# Reading substitutions in an antibody against a RelE/StbE toxin

The target, a RelE/StbE family mRNA interferase toxin from Azospirillum: MAPPFGPVVARFEPVDEFQRLYRHYKDDHPGIVEPFHTFVRCKIQRPPADLPRSMRDHHLTGDLTGFRECHLAADILLIYTDKNNVVRPLLICQHDDLYGPRGKAMKKRIREFSER

The starting antibody Fv: VH: EVQLQQSGAELARPGASVKLSCKASGYSFILYFIQWVKQRPGQGLEWIGAIVPVLDKARYIQNFKGKATLTADKSSSTAYMQLSSLASEDSAVYYCARSSLFYRKNYLDYWGQGTSVTVSS VL: DIVMTQSPASLSMAIGEKVTIRCITSTDLKYPLNWYQQKPGEPPKLLISERGEHAPGVPSRFSSSGYGTDFVFTIENMLSEDVADYYCLQRENEYWTFGGGTKLEIK

Here is the predicted structure of the unmutated complex.
Amino acid sequence: MAPPFGPVVARFEPVDEFQRLYRHYKDDHPGIVEPFHTFVRCKIQRPPADLPRSMRDHHLTGDLTGFRECHLAADILLIYTDKNNVVRPLLICQHDDLYGPRGKAMKKRIREFSER
Amino acid sequence: EVQLQQSGAELARPGASVKLSCKASGYSFILYFIQWVKQRPGQGLEWIGAIVPVLDKARYIQNFKGKATLTADKSSSTAYMQLSSLASEDSAVYYCARSSLFYRKNYLDYWGQGTSVTVSS
Amino acid sequence: DIVMTQSPASLSMAIGEKVTIRCITSTDLKYPLNWYQQKPGEPPKLLISERGEHAPGVPSRFSSSGYGTDFVFTIENMLSEDVADYYCLQRENEYWTFGGGTKLEIK
């Protein structure tokens, strides 16, 4: 039997360092605030809503199978998991951090955060 | 620092309505519920309900359906509770408190100072 | 609604004694209770979460235990600063309920 529920929302479980990371990014990039609010709203409501197409939400593949990515800005990514009715924001990074020369290190960091 | 600043004391007549406010600061307002609690003089704590500001959705315990209406304004980080059809049993201190949307931290960690409502004929 | 029966309603203890407060619930809970303290003229404050974690600044002499329907809050070595009202809270479902409260006084 599933519990009737505590809050009226889906389980929302950011990793421990996510709030500090978000605060850092929003100070430098205030334009991510409204997309992040949209992310939270769409993911926690019941039933969940799809993110707007502009956020380019999708599954990651290869070494990052099981993770999802959406865009808080053209070059700013939110990496998260959404499994078993649990939404877990993991980190925010720049596009080049993941898809540029440092991408191997970022993939390792994503996997490490997911184990926390 | 986290603060929940509640509006000042209310004196009202039976049958009237009052609207109490709870202004949040020092944290990300949309990542938290705002919960409301009633305490009559010399009595215990009574949970009224909660609002999820990011969804603009509220839940109420049965005794307060039709009595209390919870709203929130994300742009001003302020939650509101309107009490309608006031009667003497509505005279109490009313608290707002926050709880995290983070499932493991969904408890009342910060409280406002309370707003006293007195209903007198 | 989940009914919370908190006992005793009032309790007088001497300094250094062990305080025990109980909450009995009308149905089995998956999650333990939260415990709150309220001093006169102040809002309540969280003492212990349902995961057994102390809120910041809460001394280790405060503890909680229990599962199912029977939950206990304990103060080892009562101090004068512990004079307050105490409440349990369940958050098992979308409709939270407090226990009736326990007024703790110095004997």

The site combines a loop running from target P7 to D16 with a helical face bearing F36, H37, V40, R41 and I44. Initially, heavy-chain CDR-H1 and CDR-H2 lie mainly against the helix, and CDR-H3 mainly along the loop.

Every structure and binding outcome here is computed, and none is measured. HC and LC mark the antibody's heavy and light chains, each numbered sequentially. Each candidate is built on and compared with the baseline, the best design so far.

## 1. HC L31T

Claim: the HC L31T candidate and the baseline bind about equally. True or false?

Prediction: False; the candidate binds worse.

In CDR-H1, leucine packs against target V40, whereas threonine finds no lasting contact. The shorter, more polar side chain probably cannot cover this hydrophobic spot. The baseline stands.

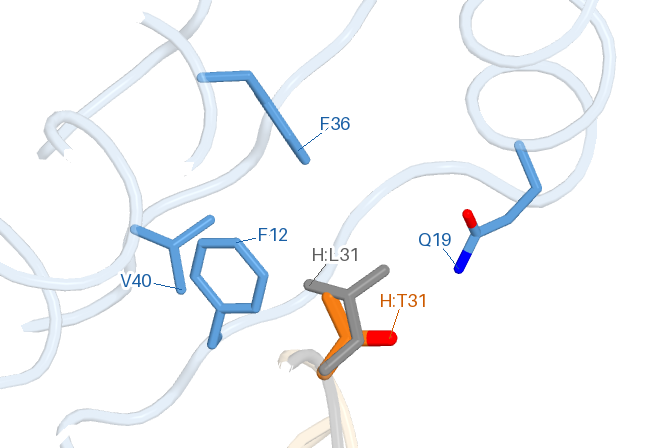
HC L31T near target F12, Q19, F36 and V40, with the old side chain gray, the new one orange and target residues blue. Only one of the repeated predictions is pictured each time, with dashes for its possible hydrogen bonds; the text follows the consensus of the predictions, so the two can differ.

## 2. HC Y32P + F33W + V54P

Does HC Y32P + F33W + V54P weaken or strengthen binding?

Prediction: It weakens binding greatly.

HC Y32 and F33 in CDR-H1 have no steady target contact, while HC V54 in CDR-H2 rests on target R41. The candidate cannot be placed reliably and is dropped. Prolines restrict the backbone and tryptophan adds bulk, so the loops may be distorted, but no single substitution can be blamed.

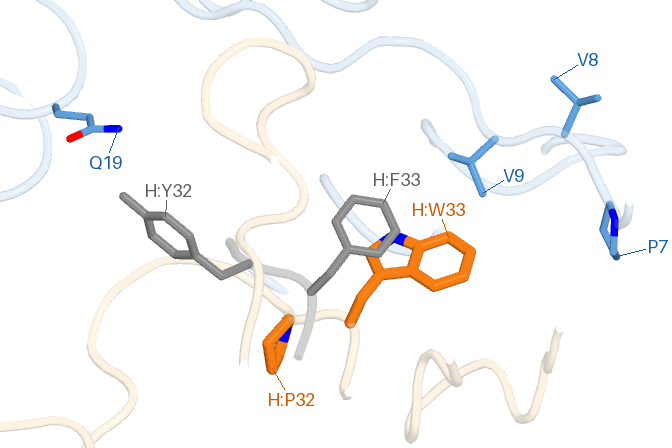
HC F33W and Y32P with target P7, V8, V9 and Q19.

## 3. HC R59K + F102L + LC R91L

Statement: HC R59K + F102L + LC R91L would impair recognition of the target. True?

Prediction: True, recognition would be impaired.

HC K59 in CDR-H2 keeps arginine's contact with target F5, and LC 91 in CDR-L3 stays off the target. In CDR-H3, HC L102 retains target F12 and P14 but loses Q19. CDR-H1 gains packing, yet HC Y103 loses its backbone hydrogen bond to target F12, which may matter more. The baseline is unchanged.

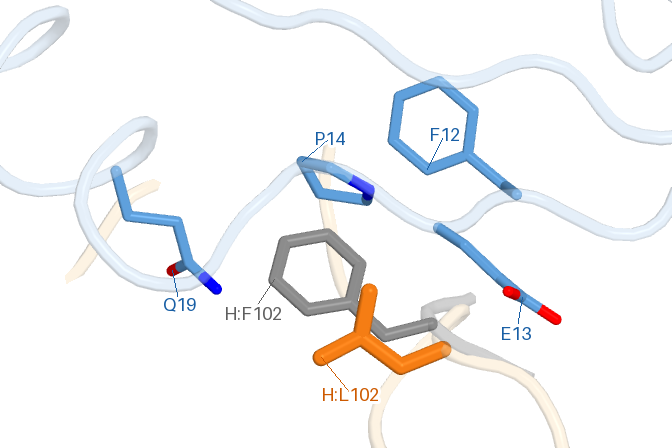
HC F102L with target F12, E13, P14 and Q19.

## 4. HC F102L + Y103F

Good or bad for binding: HC F102L + Y103F?

Prediction: Bad.

The pose shifts, and HC L102 keeps target P14 while losing F12 and Q19. HC F103 preserves tyrosine's packing on target R11 and E13 and its backbone bond to F12. The contacts do not settle which substitution is costly, and neither is kept.

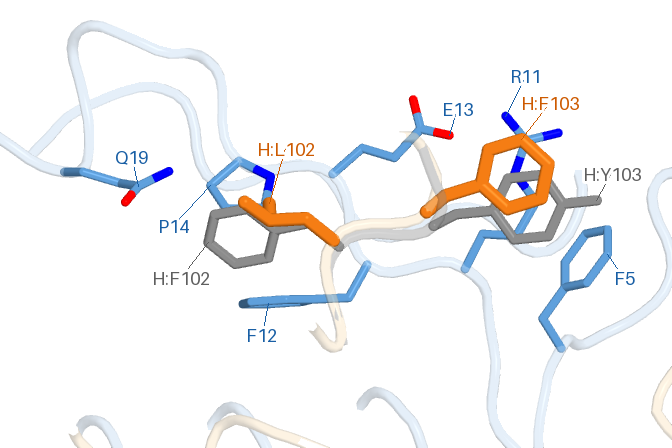
HC Y103F and F102L with target F5, R11, F12, E13, P14 and Q19.

## 5. HC F102D

Claim: HC F102D leaves binding about where it is. True or false?

Prediction: False; the candidate binds better.

Aspartate touches only target P14, giving up F12 and Q19. As the pose shifts, HC L31 takes over those residues and HC I30 reaches target F36. A small polar residue may let CDR-H1 settle closer, although similar gains accompany the poorer candidate 3. HC F102D enters the baseline.

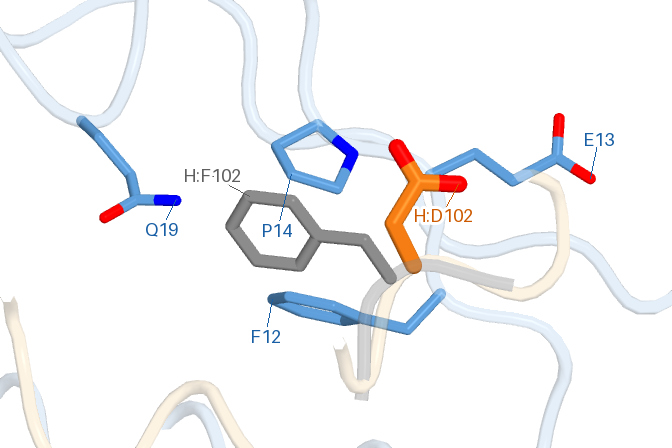
HC F102D with target F12, E13, P14 and Q19.

## 6. HC I30L + D56G

Does HC I30L + D56G weaken or strengthen binding?

Prediction: It strengthens binding.

HC L30 keeps target H37 but releases F36 and V40. HC 56 in CDR-H2 has no steady contact either way. The pose moves again: HC L31 trades target F12 and Q19 for H37, HC Y32 loses a hydrogen bond to Q19, and HC R104 gains a salt bridge with target D16. That charge pairing may help, as may glycine's flexibility. Both substitutions are carried forward, with the credit undivided.

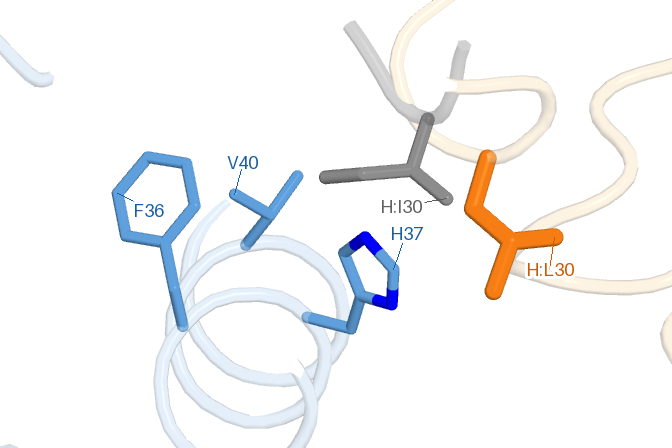
HC I30L with target F36, H37 and V40.

## 7. HC L101P

Statement: HC L101P would impair recognition. True?

Prediction: True, and severely.

This CDR-H3 leucine packs on target I44. Proline meets F12 instead, the pose shifts, and both the HC Y103 backbone bond to F12 and the HC L31 contact with H37 disappear. Proline probably removes a hydrophobic anchor while bending the loop. Leucine stays.

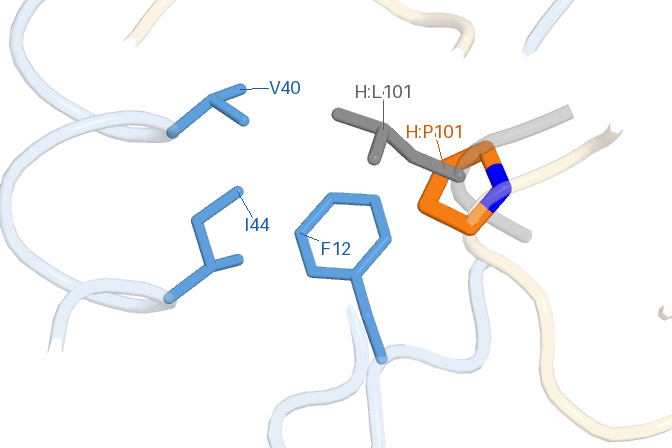
HC L101P with target F12, V40 and I44.

## 8. HC L30I + D102F + LC Y31R

Good or bad for binding: HC L30I + D102F + LC Y31R?

Prediction: Neither good nor bad.

HC I30 still touches target H37, and HC F102 extends beyond P14 to F12, F18 and Q19. However, HC L101 loses target I44, and LC R31 in CDR-L1 puts positive charge beside target R11. HC R104 also rearranges, gaining a salt bridge to E13 but nearing R88. Gains and losses may cancel, and the baseline holds.

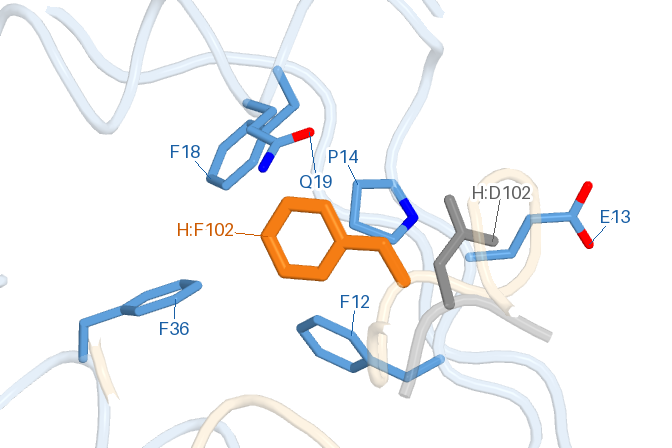
HC D102F with target F12, E13, P14, F18, Q19 and F36.

## 9. HC D102M + LC N93Q

Claim: the HC D102M + LC N93Q candidate binds about as well as the baseline. True or false?

Prediction: False; it binds far worse.

Methionine adds packing on target F12 and Q19, while LC 93 in CDR-L3 loses a faint contact with M1. HC R104 loses both its salt bridge to target D16 and its hydrogen bond to the P14 backbone. Those polar losses plausibly outweigh the extra packing. Neither substitution is kept.

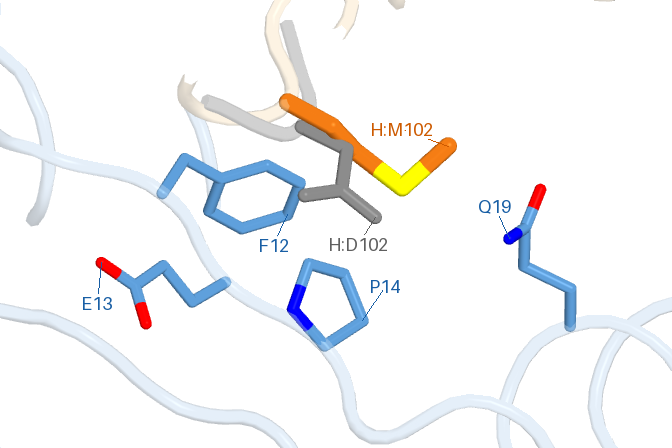
HC D102M with target F12, E13, P14 and Q19.

## 10. HC L31I

Does HC L31I weaken or strengthen binding?

Prediction: It weakens binding sharply.

Leucine spans target F36, H37 and V40, but isoleucine reaches only V40. The salt bridge to target D16 also passes from HC R104 to HC K105. Like threonine, isoleucine branches next to the backbone, which suggests that shape matters here as well as hydrophobicity. Leucine remains.

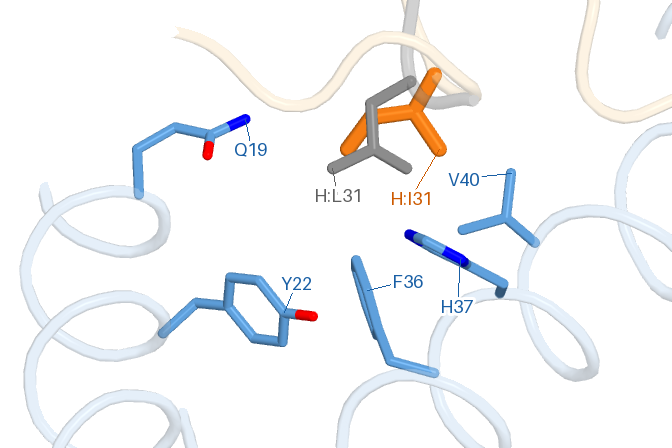
HC L31I with target Q19, Y22, F36, H37 and V40.

## 11. LC Y31F

Statement: LC Y31F would impair recognition. True?

Prediction: Not true; recognition stays steady.

Tyrosine only grazes target R11, and phenylalanine makes no lasting contact. The hydroxyl appears to contribute little at this edge of the interface. The baseline keeps tyrosine.

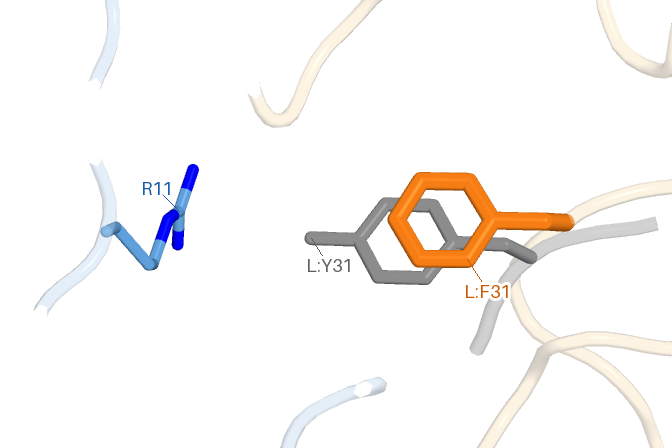
LC Y31F beside target R11.

## 12. HC L101K

Good or bad for binding: HC L101K?

Prediction: Very bad.

Leucine rests on target I44, but with lysine no dependable pose emerges. A charged side chain is probably costly to bury against this hydrophobic surface. Together with proline's result, this argues for leucine, which stays.

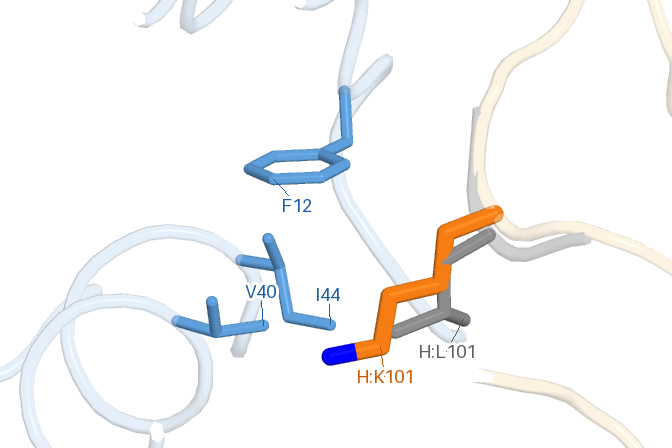
HC L101K laid onto the baseline's pose, with target F12, V40 and I44.

## 13. HC S28D + K57R + LC L29I

Claim: HC S28D + K57R + LC L29I makes little difference to binding. True or false?

Prediction: False; the candidate binds better.

In CDR-H1, HC S28 merely brushes target K26, whereas aspartate packs against H37 and hydrogen-bonds to it. In CDR-H2, HC 57 exchanges packing on target V8 for a hydrogen bond to the R46 backbone, a natural partner for arginine's donor groups. LC 29 in CDR-L1 stays off the target. The new bonds are a plausible explanation, though no substitution is tested alone. All three join the baseline.

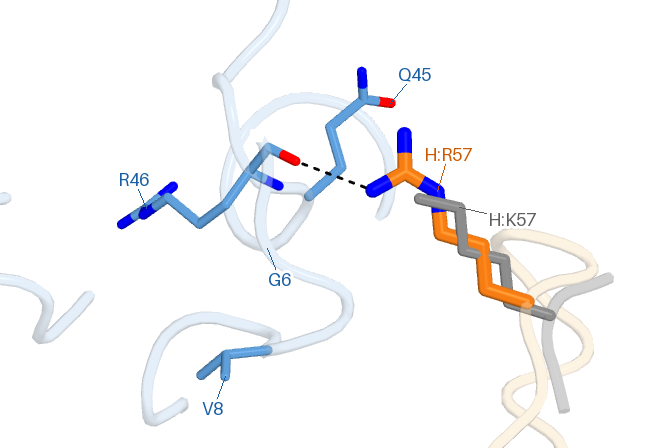
HC K57R with target G6, V8, Q45 and R46.

## 14. HC D102W + LC E94V

Does HC D102W + LC E94V weaken or strengthen binding?

Prediction: Neither; it holds steady.

Tryptophan adds target F12, F18 and F36 to aspartate's contact with P14. LC 94 in CDR-L3 loses a marginal contact with V8. Again, broader packing at HC 102 comes with no net gain, for reasons the contacts leave unclear. The baseline stands.

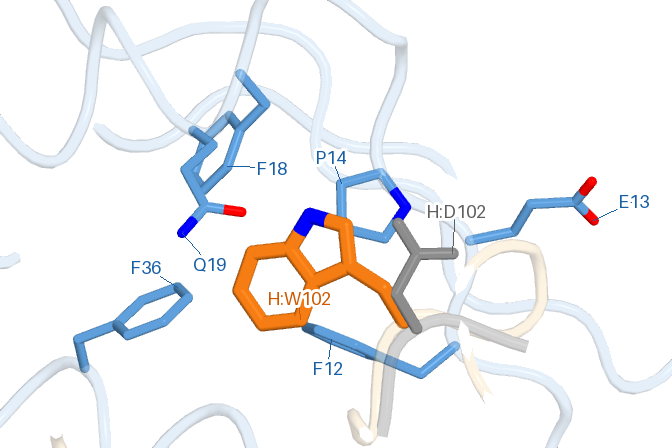
HC D102W with target F12, E13, P14, F18, Q19 and F36.

## 15. HC L31H + L55N + Y103F

Statement: HC L31H + L55N + Y103F would impair recognition. True?

Prediction: True, recognition would be greatly impaired.

In the baseline, HC L31 covers target F36 and H37, HC L55 covers R41, I44 and Q45, and HC Y103 lies along R11 to E13. The candidate has no trustworthy pose and is set aside. Making both leucines polar may undo the packing on the helix, but the causes cannot be separated.

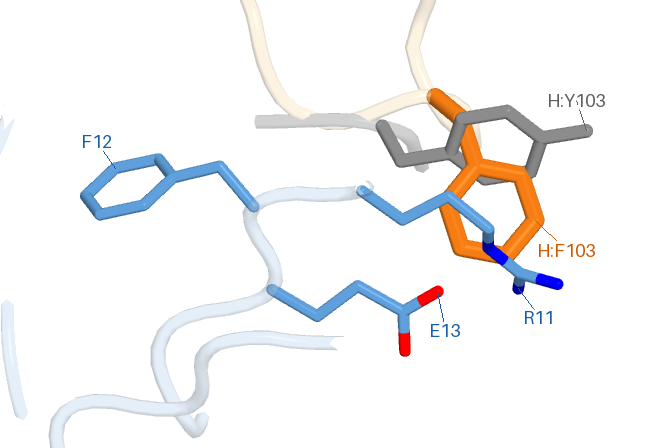
HC Y103F laid onto the baseline's pose, with target R11, F12 and E13.

## 16. HC L31Y + R57N + R59Y

Good or bad for binding: HC L31Y + R57N + R59Y?

Prediction: Neither; binding is about the same.

HC Y31 keeps target F36 and H37 and adds packing and a hydrogen bond with Y22. HC N57 loses the bond to the R46 backbone, and HC 59 moves from target P7 to V8. The gain may offset the loss, and the baseline is retained.

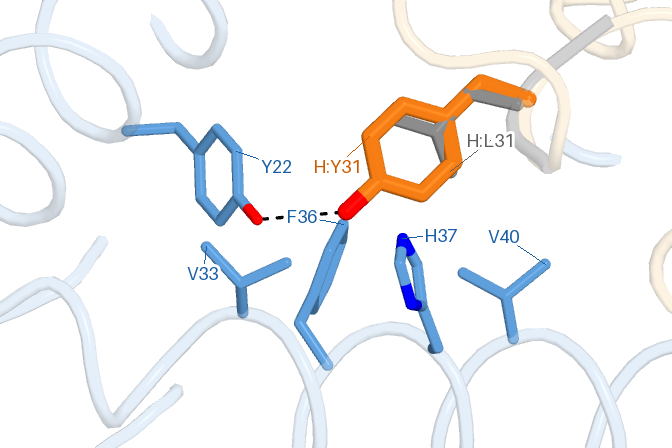
HC L31Y with target Y22, V33, F36, H37 and V40.

## What this target wants

Candidate 13 is the best overall and is predicted to bind far better than the start. It carries HC S28D + I30L + D56G + K57R + F102D + LC L29I, and its modelled interface is confident.

The final sequence: VH: EVQLQQSGAELARPGASVKLSCKASGYDFLLYFIQWVKQRPGQGLEWIGAIVPVLGRARYIQNFKGKATLTADKSSSTAYMQLSSLASEDSAVYYCARSSLDYRKNYLDYWGQGTSVTVSS VL: DIVMTQSPASLSMAIGEKVTIRCITSTDIKYPLNWYQQKPGEPPKLLISERGEHAPGVPSRFSSSGYGTDFVFTIENMLSEDVADYYCLQRENEYWTFGGGTKLEIK

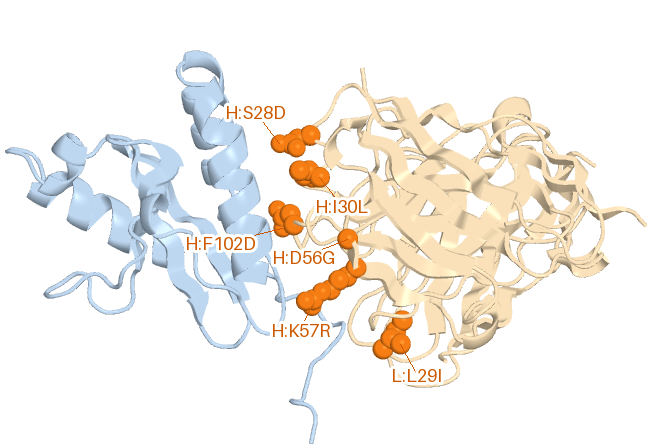
The final complex, with the target pale blue, the antibody pale orange and side chains that differ from the start as orange spheres.

The predictions favor an interface carried by the heavy chain. Against the target helix, they favor nonpolar side chains: HC L30 and L31 around H37, HC V54 and L55 on R41, and HC L55 and L101 on I44. Tyrosine also appears tolerated at HC 31.

Along the target loop, they favor keeping HC Y103 backbone-bonded to F12 and HC R104 paired with D16. Aspartate suits HC 102, where larger hydrophobic residues show no advantage. At the edges, the best design places an acceptor, HC D28, by target H37 and a donor, HC R57, by the R46 backbone.

The predictions argue against threonine or isoleucine at HC 31 and proline or lysine at HC 101. Less certainly, because they arrive in combinations, they also discourage prolines at HC 32 and 54 and polar replacements for the leucines at HC 31 and 55 together.